Mutating a minibinder against a high-potential iron-sulfur protein

The target is a high-potential iron-sulfur protein from Burkholderiales, a member of a family of small electron carriers.

Target sequence: MPMPPITRRRIVQIMPLLGAGLAGAQTQSLLQESDDEAKAVAYHADAAKVDPKKHAQYAKGQTCANCGLYAPDGDKPSGGCGLFYGKDVLAKAWCNAWVKKTG

Starting binder, 69 residues: SSKKEELAERLIKRVNEFPDDEEVKEKYIAIIEYLAEDTKDPEWIEKVAEKLVENGLFEAAEYVLKLLS

Structure prediction before any mutation:
Amino acid sequence: MPMPPITRRRIVQIMPLLGAGLAGAQTQSLLQESDDEAKAVAYHADAAKVDPKKHAQYAKGQTCANCGLYAPDGDKPSGGCGLFYGKDVLAKAWCNAWVKKTG
Amino acid sequence: SSKKEELAERLIKRVNEFPDDEEVKEKYIAIIEYLAEDTKDPEWIEKVAEKLVENGLFEAAEYVLKLLS
């Protein structure tokens, strides 16, 4: 054995699986249209289903994917939103707090 | 606090990130006022009003404080 890992640091290094495994397996809950906070902003899981007569601020093409509060998660179809800590939103969704990206 | 109360606090925080967009300000204020009406918690309404004042949203602060009377 070229490595007799007696030290605690080597044991911790060998066991990064606990942190990496848990972080890699964890997914945040997905915001549901039925959630009270989602209803408060008229969250629609599919922007294509937004009725423009009911939502005057909606314009075709607005989605979470192009919202200033959206935090994409690589190529995933969902990501974070600055209004819903602890839950993800669908990239194709929309809500009435939508804001254009700046900058 | 409820998820709706957390949402209101986040909306107040976010409104100043878009200072040149009056449409964003107006719609965020409308949502905050709705949540204050729905929640009806006096302590929280006073806290929201303080945050609204700190962020220059004086008319909204006056509105939510009137809910206490």

The site on the target combines helical residues D36, E37, A40 and V41 with loop residues G68, L69, G82 to Y85 and N96 to K100. All structures and effects on binding come from computational prediction, and none is measured. Each trial makes one mutation in the binder and is compared with the running best, initially the starting design.

1. Q: R14M replaces a helix 1 arginine that lies against target L69 and G82 and hydrogen-bonds to Y85 and the G82 backbone. Is the variant predicted to bind worse than the running best? A: Yes, worse. Methionine keeps only the G82 contact. Binder Y28 gains contact with target L69 and V99, while binder L7 loses target F84 and binder F18 loses target V99. The missing hydrogen bonds probably contribute to the decline.

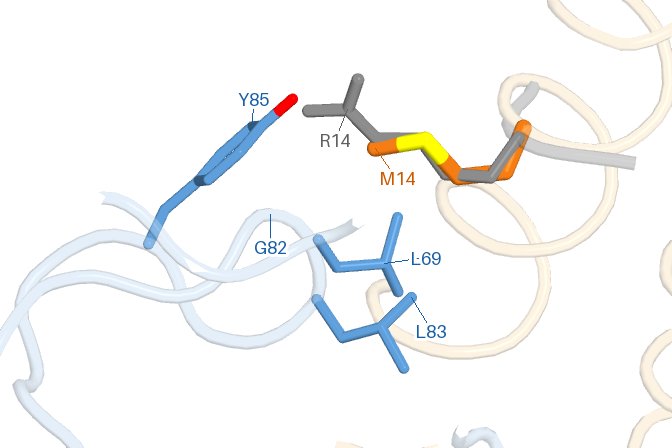
R14M beside target L69, G82, L83 and Y85, with the old side chain gray, the new one orange and target residues blue. Here and below, any dashes link polar atoms that lie close in one sampled model; the text follows the consensus of the predictions, so the two can differ.

2. Q: Y28I changes a helix 2 tyrosine that rests on target A97 and hydrogen-bonds to its backbone. Does predicted binding get worse or better? A: Far worse, most likely. No reliable bound arrangement emerges, perhaps because isoleucine has neither the reach nor the hydroxyl for that bond.

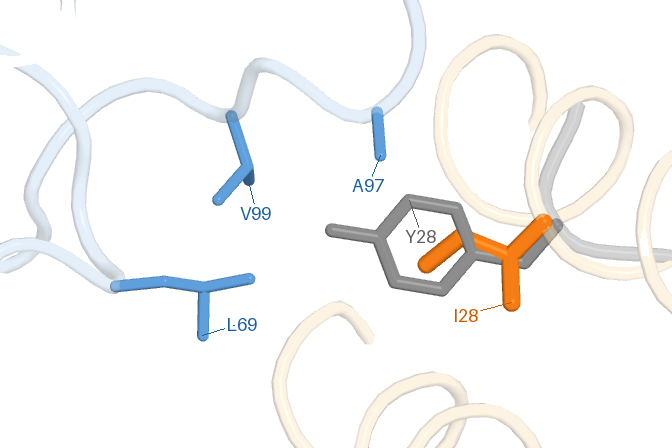
Y28I with target L69, A97 and V99.

3. Q: F18Y adds a hydroxyl to a loop residue that contacts target L69 and V99. If only improvements count, does it qualify? A: It doesn't; computed binding goes down. The binder shifts, and the tyrosine only grazes target G68, L69, V99 and T102, although binder Y28 gains contact with target V99. A polar tip may suit this nonpolar patch poorly.

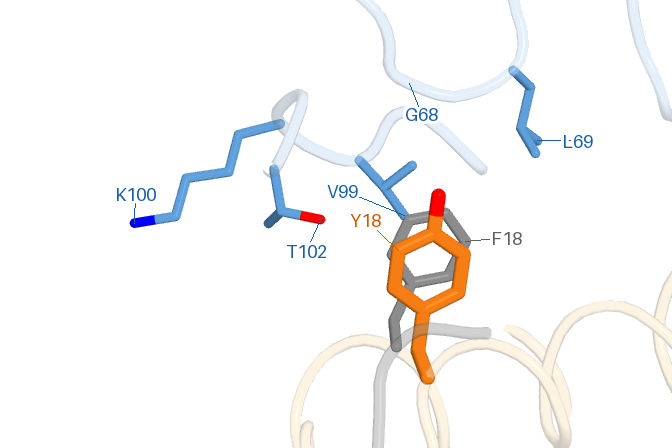
F18Y with target G68, L69, V99, K100 and T102.

4. Q: L57E alters a loop leucine with no consistent target contact. Is modelled binding tightened or loosened? A: Greatly loosened, by the look of it. The binder's placement becomes uncertain. Interface contacts do not explain this, though the new charge might disturb the binder's own fold.

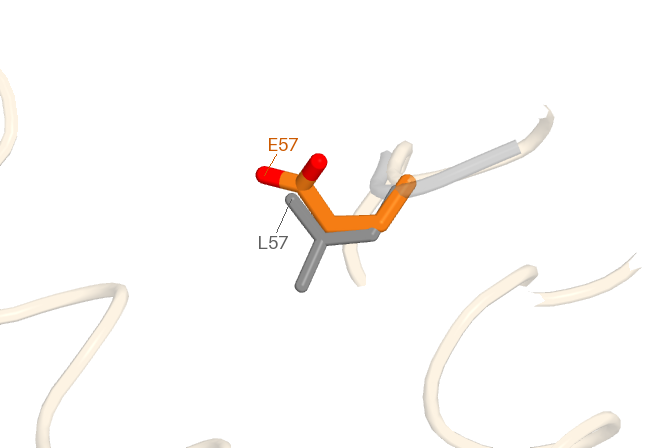
L57E, with no target residue close enough to draw.

5. Q: V24P replaces a helix 2 valine that touches target V99. Is the variant expected to keep, gain or lose binding? A: It is likely to lose some. Proline still touches V99, but binder R14 loses its hydrogen bond to target Y85, and binder F18 leaves target L69. Proline's constrained backbone may nudge these side chains out of place.

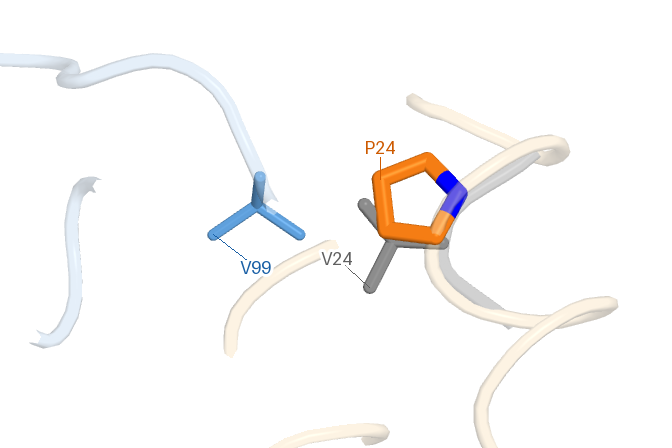
V24P with target V99.

6. Q: L7F enlarges a helix 1 leucine nestled among target E37, V41, L83 and F84. Is predicted binding worse than for the running best? A: Yes, far worse. The variant cannot be placed with confidence, which suggests that a rigid aromatic ring fits this space badly.

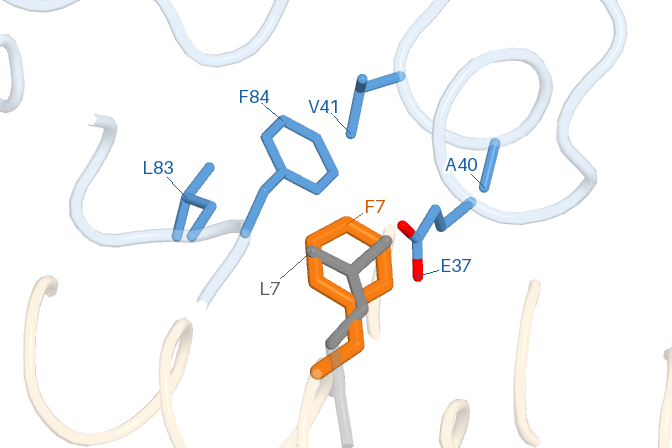
L7F with target E37, A40, V41, L83 and F84.

7. Q: R10Y swaps a helix 1 arginine lying against target L83 and Y85. Does computed binding get worse or better? A: Much worse, most likely. No dependable complex is predicted. The broad ring may be harder to accommodate beside this target loop than flexible arginine.

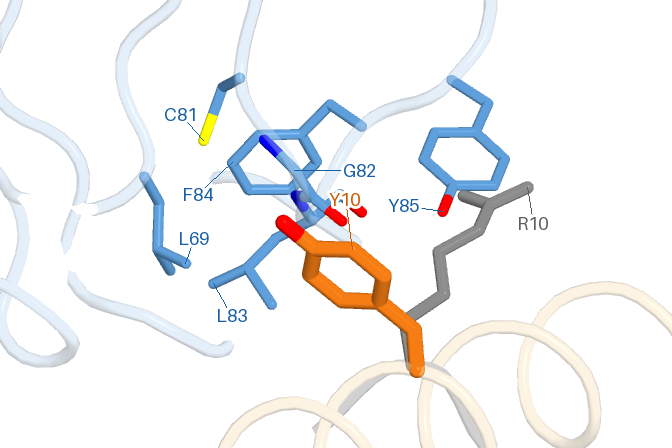
R10Y with target L69 and C81 to Y85.

8. Q: L7D puts an acid in place of the leucine contacting target E37, V41, L83 and F84. Does it qualify as an improvement? A: It doesn't; predicted binding falls sharply. The bound position is unresolved. Aspartate probably sacrifices hydrophobic packing while bringing a negative charge near target E37.

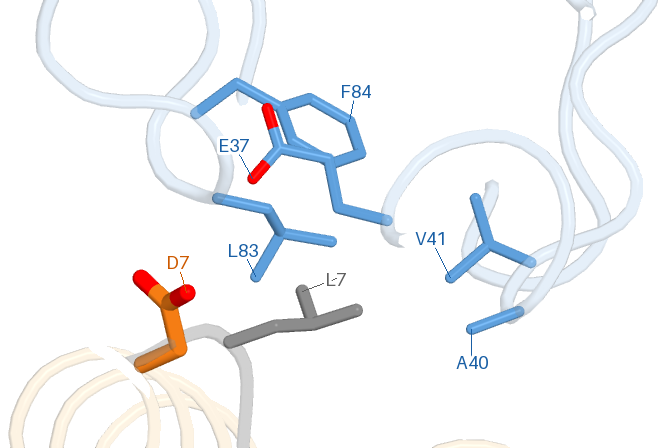
L7D with target E37, A40, V41, L83 and F84.

9. Q: R10E reverses the charge of the arginine beside target L83 and Y85. Is modelled binding tightened or loosened? A: Loosened a great deal, it appears. No convincing arrangement is found. A carboxylate may sit unfavorably near the backbone carbonyls of the target loop.

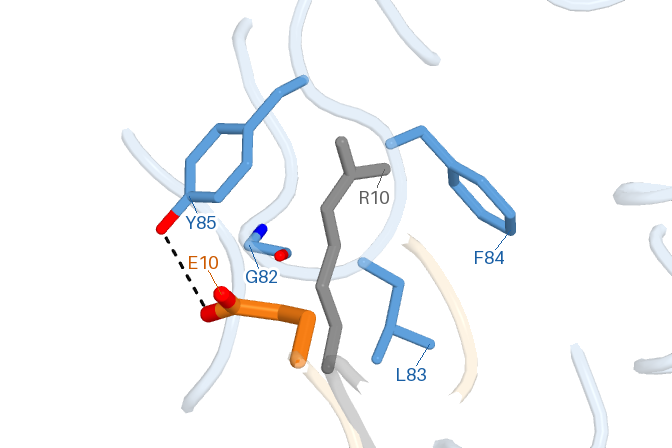
R10E with target G82, L83, F84 and Y85.

10. Q: Y28F removes the hydroxyl from the tyrosine that hydrogen-bonds to the backbone of target A97. Is binding expected to hold, rise or fall? A: It is likely to fall steeply. Placement is unreliable even with the ring retained. Together with Y28I, this points to the hydrogen bond as the important feature.

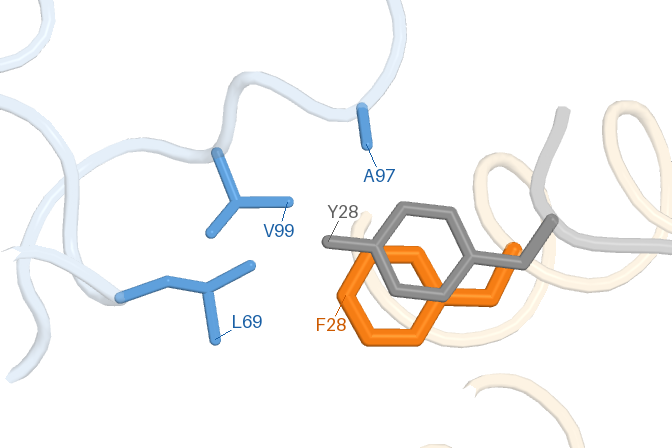
Y28F with target L69, A97 and V99.

11. Q: V48L lengthens a helix 3 valine that has no stable contact with the target. Is the variant predicted to bind worse than the running best? A: No, it's better, and it becomes the running best, so V48L is carried forward. Leucine makes no stable target contact either. The contacts leave the gain unexplained, though better packing within the binder is one possibility.

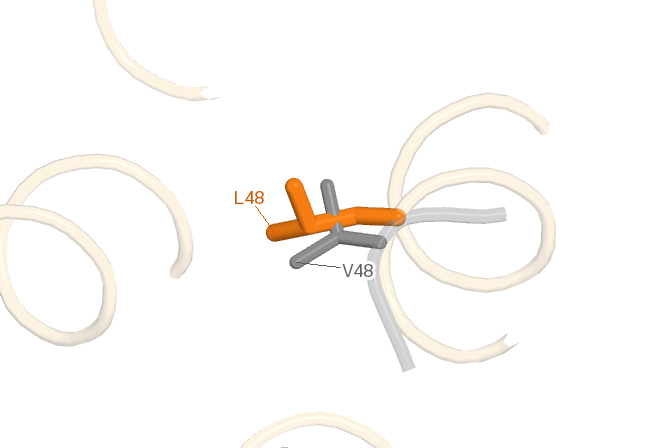
V48L, with no target residue close enough to draw.

12. Q: F18Y is now made alongside V48L, where binder F18 meets target G68, L69 and V99. Does predicted binding get worse or better? A: Far worse, most likely. The binder shifts again, and tyrosine merely brushes target G68 and V99. This strengthens the inference that the patch prefers a nonpolar ring.

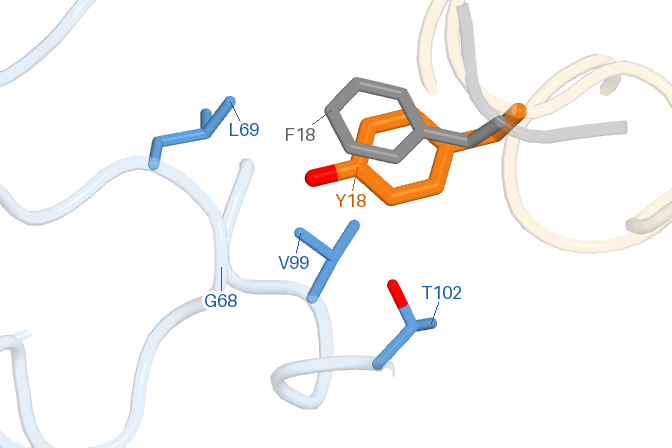
F18Y with target G68, L69, V99 and T102.

13. Q: L7F is also tried alongside V48L, with binder L7 still among target E37, V41, L83 and F84. Does it earn a place as an improvement? A: It doesn't; computed binding drops heavily. Again there is no trustworthy placement, so V48L apparently does not help the ring fit.

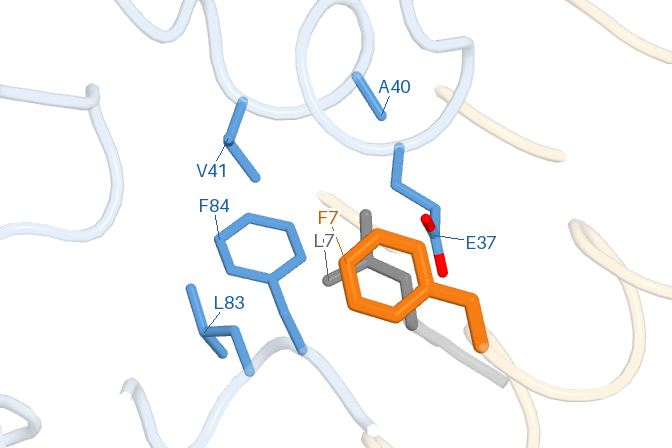
L7F with target E37, A40, V41, L83 and F84.

14. Q: K3H replaces a helix 1 lysine that leans on target E37. Is modelled binding tightened or loosened? A: Much loosened, by the look of it. The complex becomes uncertain. Histidine is shorter and mostly neutral, so it may forfeit an attraction to the acidic target helix.

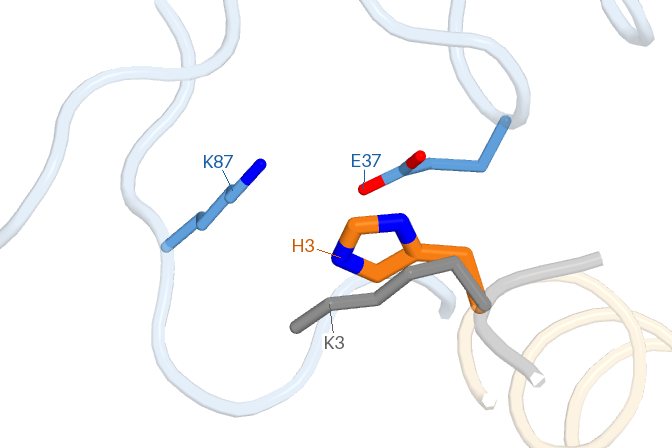
K3H with target E37 and K87.

15. Q: E17T changes a helix 1 glutamate that only skims target L69 and T102. Is the variant expected to keep, gain or lose binding? A: It is likely to lose a great deal. No clear bound position emerges. Such faint contacts do not account for this, but threonine's branched side chain might destabilize the end of the helix.

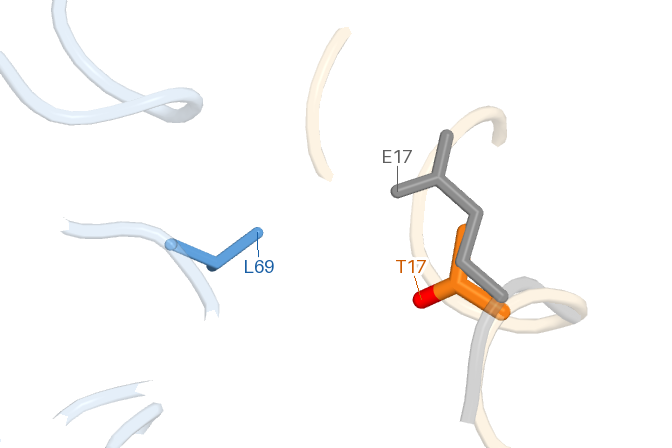
E17T with target L69.

16. Q: R10N shortens the helix 1 side chain that rests on target L83 and Y85. Is predicted binding worse than for the running best? A: No, it's better, and R10N is kept. Asparagine gives up Y85 but stays against L83 and hydrogen-bonds to its backbone, while binder K27 gains contact with target A97. A small neutral amide plausibly suits this loop better than tyrosine's bulk or glutamate's charge.

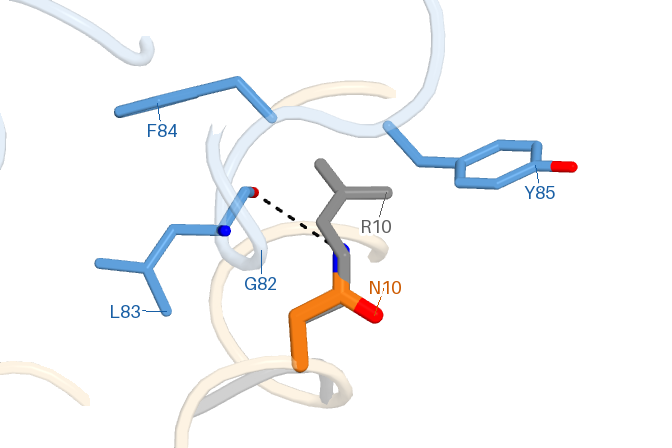
R10N with target G82, L83, F84 and Y85.

The overall best carries R10N and V48L. It has a confidently modelled interface and is predicted to bind far better than the starting design.

Final sequence: SSKKEELAENLIKRVNEFPDDEEVKEKYIAIIEYLAEDTKDPEWIEKLAEKLVENGLFEAAEYVLKLLS

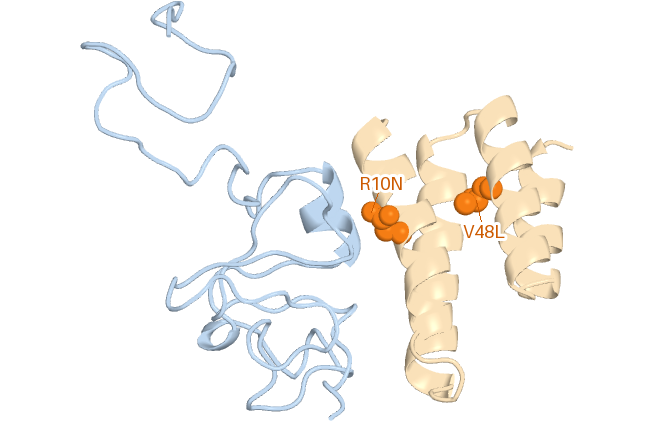
The final complex, with the target pale blue, the binder pale orange and the R10N and V48L side chains as orange spheres.

Against this target, the predictions favor well-fitted nonpolar side chains combined with hydrogen bonds to loop backbone. Binder position 7 suits leucine, against target V41, L83 and F84. Position 18 suits phenylalanine, against target L69 and V99, and position 24 suits valine, also against V99. Binder L11, I31 and Y34 add packing, but no trial tests them.

The backbone hydrogen bonds join binder N10, R14, K27 and Y28 to target L83, G82, W98 and A97, respectively. Of the side chains tried, the predictions prefer a small amide at 10, arginine at 14 and tyrosine at 28, along with lysine at 3 beside target E37.

They disfavor an aromatic ring or an acid at binder positions 7 and 10, a hydroxyl added at 18 or removed at 28, and proline at 24. Residues with little or no target contact matter too: predicted binding is better with leucine at 48, and with binder E17 and L57 left in place.